User: The target is the sulfur carrier protein ThiS: MNHALPPDPPRATVTLGGEPHPLLPGDTLAALLQRLGHAPEAVATAVNGAFVARALRDSHVLRDGDQVHCFKPIVGG

The starting nanobody, numbered sequentially along its chain, is: QVQLQESGGGLVQSGGSLRLSCAASRNDSEISYAGWYRQAPGNQRELVASINARGRANYVDSVKGRFTISRDIAENTVYLQMNSLNPEDTAVYYCKGLVWDDDFDRWYWGKGTQVTVSS

Modelled complex:
Amino acid sequence: MNHALPPDPPRATVTLGGEPHPLLPGDTLAALLQRLGHAPEAVATAVNGAFVARALRDSHVLRDGDQVHCFKPIVGG
Amino acid sequence: QVQLQESGGGLVQSGGSLRLSCAASRNDSEISYAGWYRQAPGNQRELVASINARGRANYVDSVKGRFTISRDIAENTVYLQMNSLNPEDTAVYYCKGLVWDDDFDRWYWGKGTQVTVSS
Repeated sequence: MNHALPPDPPRATVTLGGEPHPLLPGDTLAALLQRLGHAPEAVATAVNGAFVARALRDSHVLRDGDQVHCFKPIVGG
Repeated sequence: QVQLQESGGGLVQSGGSLRLSCAASRNDSEISYAGWYRQAPGNQRELVASINARGRANYVDSVKGRFTISRDIAENTVYLQMNSLNPEDTAVYYCKGLVWDDDFDRWYWGKGTQVTVSS
């Protein structure tokens, strides 16, 4: 079983790229993407399995344990 | 399968310089966000420097002014230029990258490269 005691609780995290990634207080999805350096049009995003449109990212506050998926958008001509 | 591979480690005298490289095994698997970490014997692995998808770098205080992280997008390679090395910089250095793998992002670690700084 898991015998190690956990360290002091870490800051809130989301799952990003399959691993926990730290959040800053009040992080929105837009703020996280900006910190990662992704141009808004360069990624598509889902949180907890639900697509989040580009225009809604500024108002989507991330919470501890959210599952963030970034993927390449379908490129239209 | 994407793999990250470090190179450029070795033995160097105090005050010397080394340049580490971290390359993805596939050029079509772009590294979007990357960091260099190091682990000395008996210590936890610690972040040294990071670079985001637009090239913005961040450093821990102990290496500011001595280390420079950069990347070459065309070569899909991340670098760590290490100057003014001292024995406290001795460690295994690891690359960690957020990589586009089959249209989704995923974290990968390299296997590490040893840096040894003699006094």

How does it sit?

Advisor: All structures and outcomes here are computed predictions, not measurements. The binder's Tyr33 in CDR1 and Asn52, Ala53 and Arg54 in CDR2 meet a helix end around target Leu36 and Gly37. In CDR3, Trp100 covers target His38, Val43 and Cys70 through Lys72, Phe104 touches target Phe71, and Asp103 and Asp105 make backbone hydrogen bonds alongside. Binder Lys96 forms a salt bridge with target Glu19.

Each trial is compared with the reference, the best design so far.

User: What does Trp107Phe do? This CDR3 tryptophan lies against target Gly17 and Glu19 and hydrogen-bonds to the backbone of Leu16 and Gly17.

Advisor: The modelled interface improves, making this the reference. Phe107 keeps the Gly17 bond and rests on Leu16 too. Target Glu19 trades its salt bridge for a hydrogen bond with framework Trp109, and binder Arg54 loses its bond to target Gly37. The smaller ring may fit more comfortably.

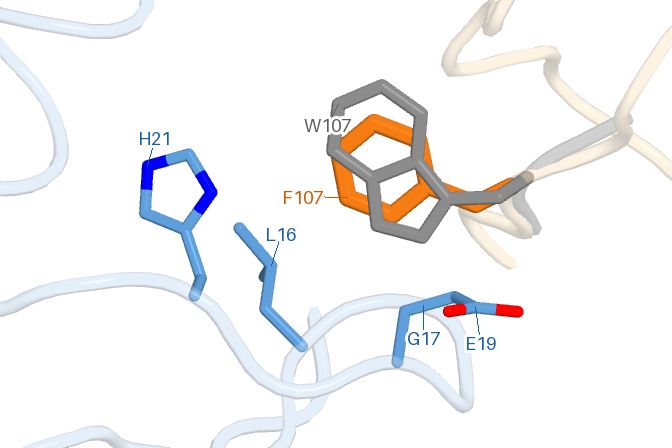
Trp107Phe beside target Leu16, Gly17 and Glu19, with the old side chain gray, the new orange and target residues blue. Dashes in these pictures mark polar contacts in a single prediction; some don't hold up in repeat predictions, and the text doesn't count them.

User: And Ala34Met/Arg54Leu? Ala34 in CDR1 has no lasting target contact, while Arg54 touches target Gly37.

Advisor: It scores far below the reference. Leu54 still touches Gly37, and Met34 stays off the target. The contacts don't explain this, though methionine might crowd the nanobody's own fold.

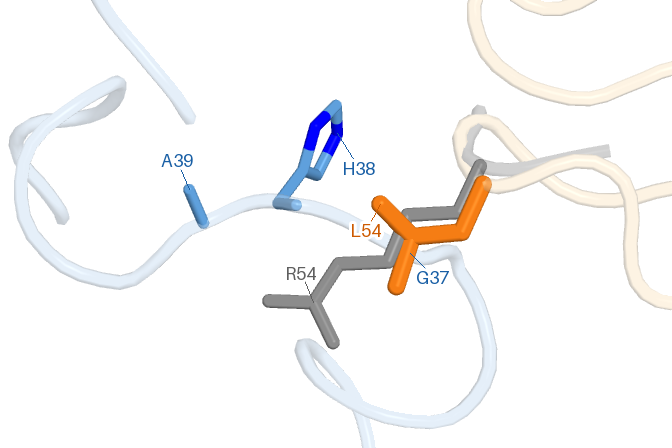
Arg54Leu near target Gly37, His38 and Ala39.

User: What about Ala53Tyr/Leu98Asn? Ala53 bonds backbone to backbone with target Leu36; Leu98 in CDR3 grazes target Gly17 and His38.

Advisor: The calculation strongly disfavors it and finds no reliable pose. Tyrosine may be too bulky, or asparagine too polar.

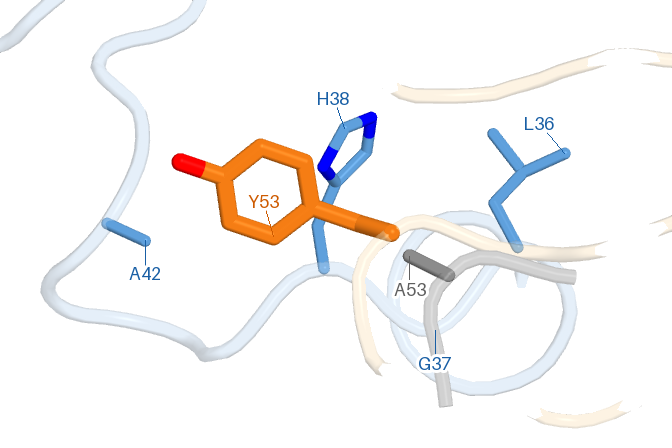
Ala53Tyr near target Leu36, Gly37 and His38.

User: How does Arg54Tyr/Phe107Leu fare? The old residues lie on target Gly37 and the Leu16, Gly17 and Glu19 patch, respectively.

Advisor: It is expected to be a much weaker binder. Its placement is uncertain, and neither substitution can be singled out.

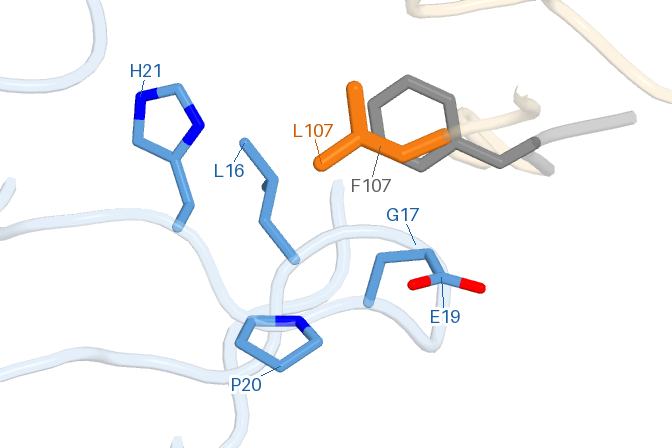
Phe107Leu near target Leu16, Gly17 and Glu19.

User: And Phe104Asn/Phe107Met, replacing the rings on target Phe71 and that same patch?

Advisor: The modelled interface deteriorates. Asn104 still meets Phe71, but Met107 lets go of Leu16, and binder Trp109 loses its Glu19 bond. Reduced nonpolar contact at either position could be responsible.

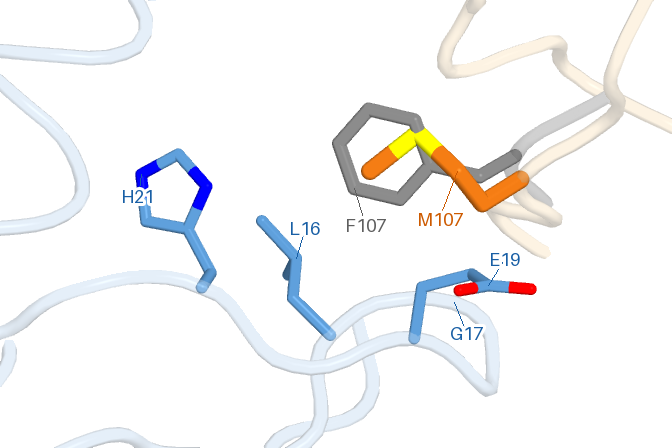
Phe107Met near target Leu16, Gly17 and Glu19.

User: What of Asp103Thr/Phe107Tyr? Asp103 bonds to target Lys72's backbone, and Phe107 covers the Leu16 patch.

Advisor: This pair is inferior by the score. Both positions keep their contacts, and Tyr107 adds a hydrogen bond to target His21, but binder Trp109's Glu19 bond disappears. The added bond evidently guarantees no gain.

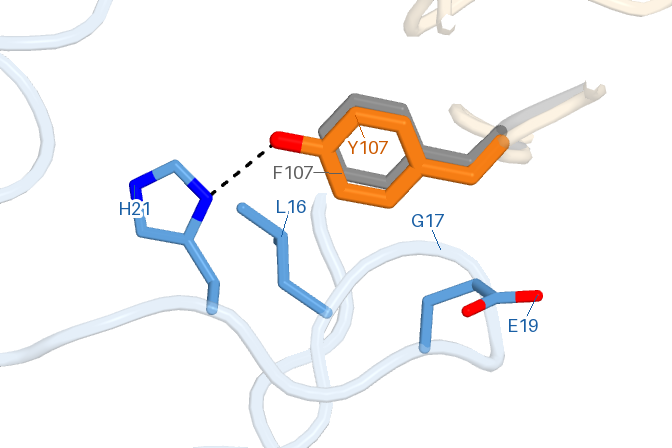
Phe107Tyr near target Leu16, Glu19 and His21.

User: And Asp103Asn/Phe104Leu, at the contacts with target Lys72 and Phe71?

Advisor: It scores about level with the reference, which stays. Asn103 keeps the backbone bond, and Leu104 touches target His69 as well as Phe71. Neither the charge nor the ring seems essential.

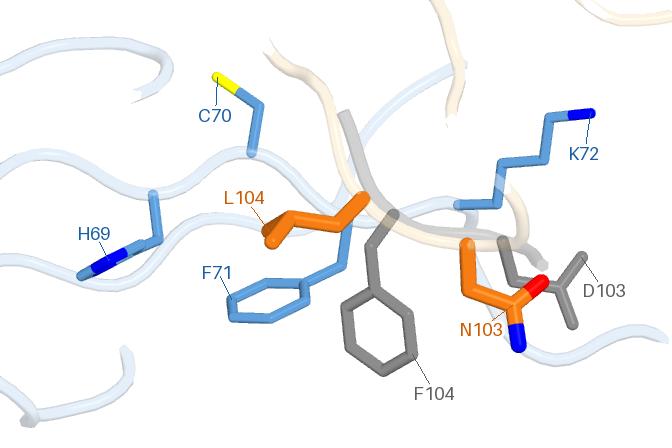
Asp103Asn/Phe104Leu near target His69, Phe71 and Lys72.

User: What happens with Tyr33Ser/Leu98Lys? Tyr33 rests on target His21 and Leu36; Leu98 only brushes target Gly17 and His38.

Advisor: The score falls far below the reference, with no dependable pose. Removing the ring or putting a charge near Leu36 could each unsettle this nonpolar contact.

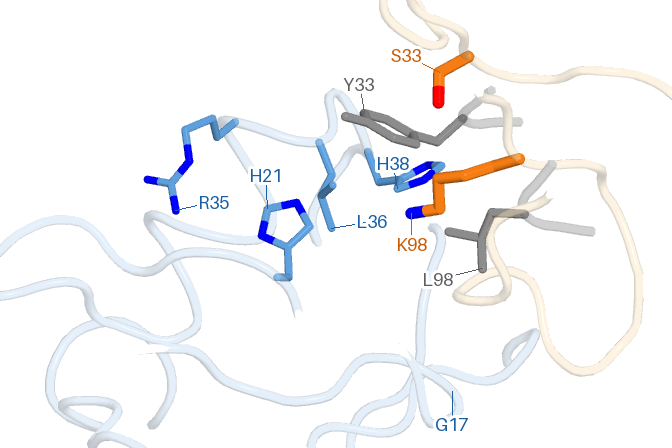
Tyr33Ser/Leu98Lys near target His21, Leu36 and His38.

User: How about Ala53Ser/Phe107Ser? Ala53 meets target Leu36 and Gly37, and Phe107 the Leu16 patch.

Advisor: The calculation rates it about equal, so the reference stands. Ser53 adds hydrogen bonds to the backbone of Leu36 and Gly37, and Ser107 to that of Leu16, which binder Leu98 now touches. Binder Lys96 and Asp105 also gain bonds to target backbone. Together these may offset the missing ring.

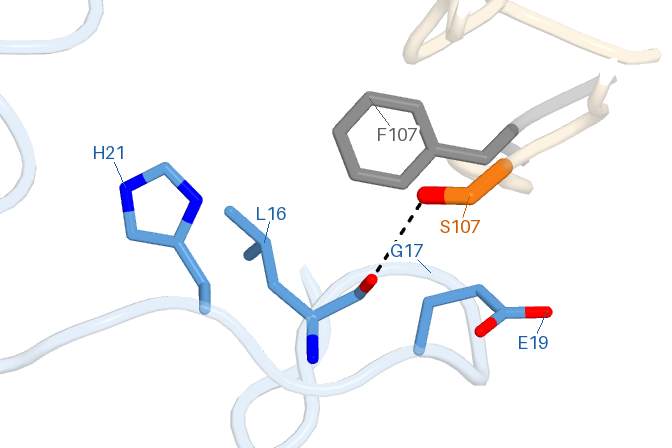
Phe107Ser near target Leu16, Gly17 and Glu19.

User: And Tyr33Trp/Asn52Val? Both old residues touch target Leu36, and Asn52 hydrogen-bonds to target Arg35's backbone.

Advisor: It is far inferior by the score, and no pose is trustworthy. Valine's side chain cannot make that bond, and tryptophan may crowd the site; either could matter.

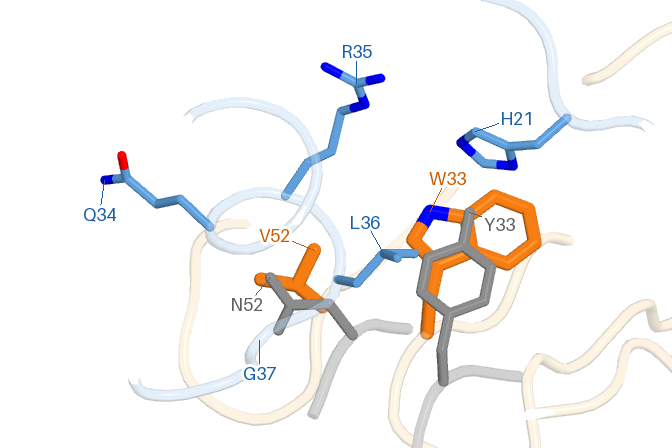
Tyr33Trp/Asn52Val near target His21, Arg35 and Leu36.

User: What about Arg54Leu/Asp105Glu? Arg54 touches target Gly37, while Asp105 lies against target Cys70 and bonds to its backbone.

Advisor: The modelled interface improves greatly, and this becomes the reference, retaining Phe107. Glu105 keeps Cys70 and, being one carbon longer, reaches target His38 with a hydrogen bond. Leu54 stays on Gly37, and binder Leu98 settles against target Leu36. The His38 bond is a plausible cause, though neither substitution is tested alone. Since leucine is compatible here, Ala34Met looks the likelier problem in the earlier pairing.

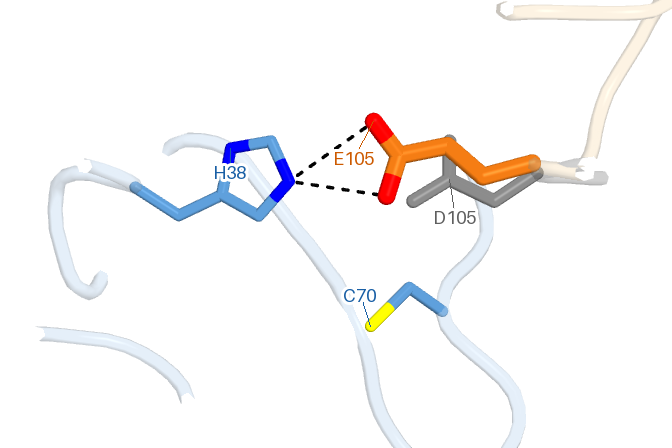
Asp105Glu near target His38 and Cys70.

User: What does Phe107Lys do alone, replacing the ring on target Leu16, Gly17 and Glu19?

Advisor: A much weaker binder is expected. Lys107 keeps the Gly17 backbone bond but no longer rests on that residue, reaching instead to hydrogen-bond with target His21 and Pro20's backbone. Those bonds may not repay the cost of partly burying a charge.

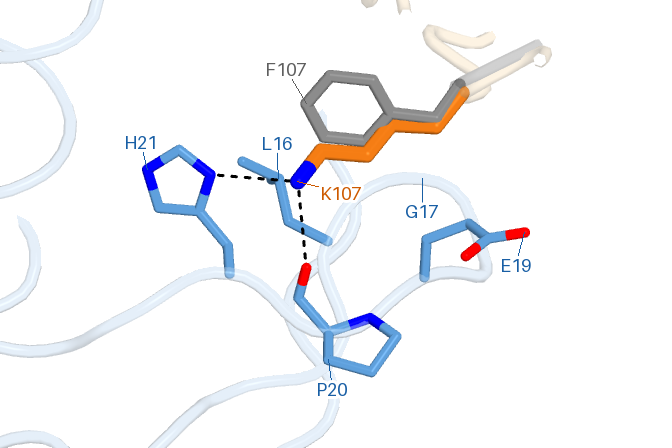
Phe107Lys near target Glu19, Pro20 and His21.

User: And Phe107Ile, on the same patch?

Advisor: It is strongly disfavored by the calculation. Ile107 also keeps the backbone bond without resting on Gly17, and binder Lys96 and Trp109 lose contact with target Glu19. Its branched shape may fit poorly, so hydrophobicity alone seems insufficient.

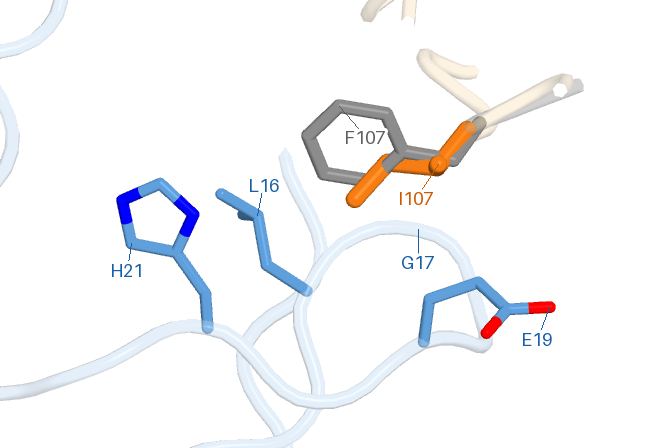
Phe107Ile near target Leu16, Gly17 and Glu19.

User: What of Asp103Gln, at the backbone bond to target Lys72?

Advisor: The score is essentially unchanged, as is the reference. Gln103 keeps the bond and leans on Lys72, suggesting that the backbone matters most here.

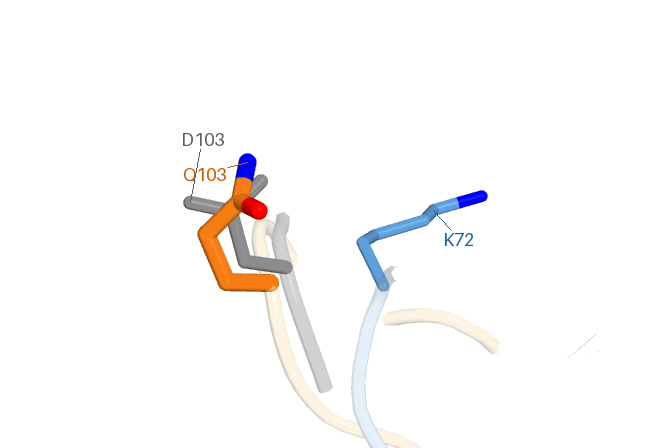
Asp103Gln near target Lys72.

User: And Asp102Glu/Asp103Arg? Asp102 in CDR3 only skims target Lys72, which Asp103 bonds to.

Advisor: It scores on a par with the reference, which is kept. Glu102 remains peripheral, while Arg103 retains the bond and adds another to Lys72's backbone. Even charge reversal seems tolerated, perhaps because these side chains are exposed.

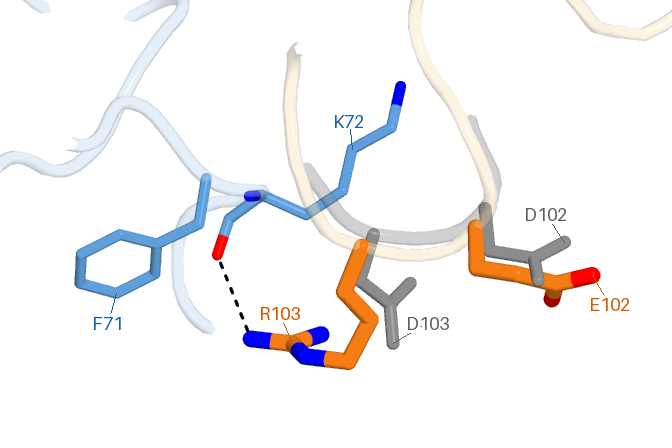
Asp102Glu/Asp103Arg near target Phe71 and Lys72.

User: How does Tyr33Arg fare, replacing the ring on target His21 and Leu36?

Advisor: The modelled interface deteriorates sharply. Arg33 only grazes those residues and target Arg35. Binder Leu98 loses target Leu36, and binder Asn52 slips off target Gly37, so tyrosine probably supports its neighbors too.

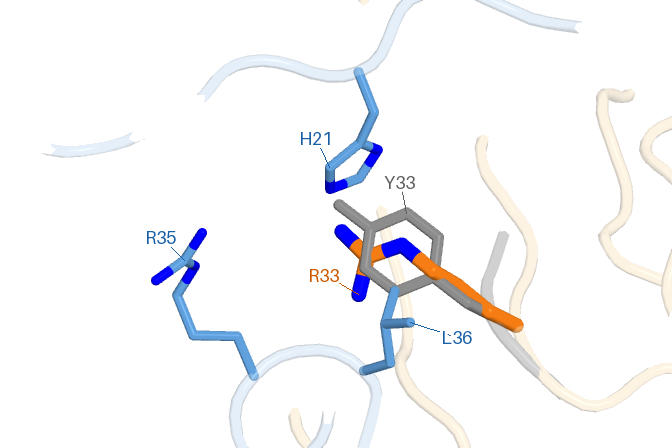
Tyr33Arg near target His21, Arg35 and Leu36.

User: And Leu98Pro, where leucine now rests on target Leu36?

Advisor: It scores far below the reference and has no convincing placement. Proline shortens the nonpolar side chain and removes a backbone NH, possibly distorting the base of CDR3.

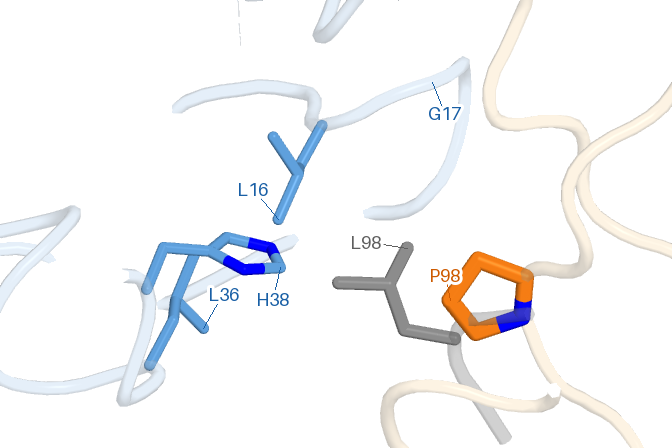
Leu98Pro near target Leu16, Leu36 and His38.

User: What about Asn52Tyr/Phe107Gln? Asn52 bonds to target Arg35's backbone and touches Leu36 and Gly37; Phe107 covers the Leu16 patch.

Advisor: This is expected to be a far weaker binder. Tyr52 bonds to target His21 instead of Arg35, and binder Tyr33 and Ala53 lose their hold on Leu36. Gln107 bonds to target backbone but rests only on Glu19. Tyrosine may push CDR2 away, though both substitutions could contribute.

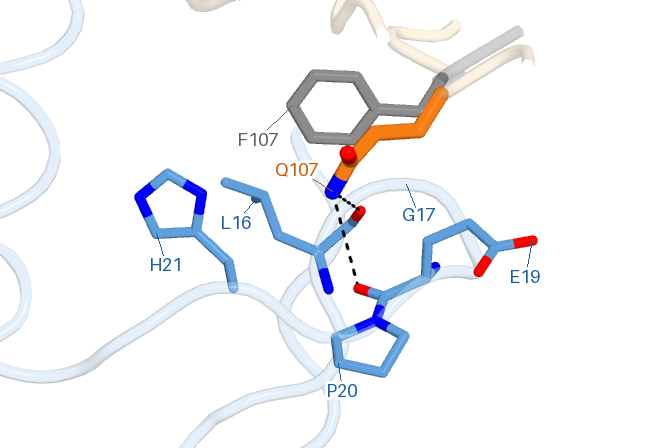
Phe107Gln near target Leu16, Gly17 and Glu19.

User: Which design is best overall?

Advisor: Arg54Leu/Asp105Glu/Trp107Phe scores far above the start and has a confidently modelled interface. Its sequence is: QVQLQESGGGLVQSGGSLRLSCAASRNDSEISYAGWYRQAPGNQRELVASINALGRANYVDSVKGRFTISRDIAENTVYLQMNSLNPEDTAVYYCKGLVWDDDFERFYWGKGTQVTVSS

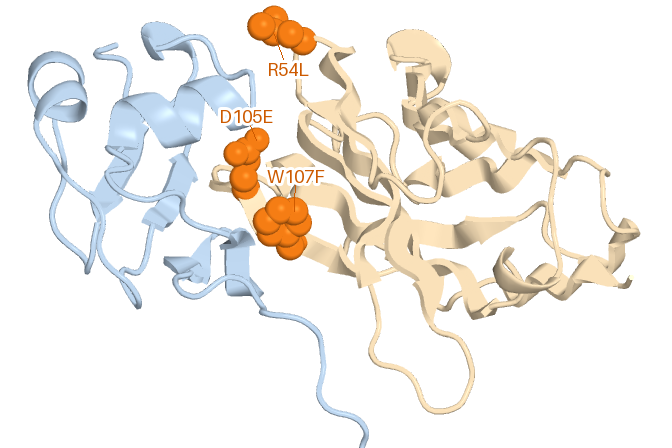
The final complex, with the target pale blue, the binder pale orange and side chains differing from the start as orange spheres.

User: What does this target want from a binder?

Advisor: Around target Leu36, the predictions favor the binder's Tyr33 ring, nonpolar Leu98, hydrogen-bonding Asn52 and a small residue at 53. They favor Glu105, reaching target His38, together with Leu54. On target Leu16 and Gly17 they prefer Phe107, although serine holds level when paired with Ser53.

Binder Trp100 covers the region around target Phe71 but is never varied, nor are Lys96 and Trp109 at target Glu19. Position 103 contributes mainly backbone and accepts varied polar side chains, while 104 appears content with phenylalanine or leucine.

The predictions argue against Arg33, Pro98, Lys107 and Ile107 and, less certainly, against bulk at 34, 52 or 53. Extra hydrogen bonds seem to help little when they cost existing packing.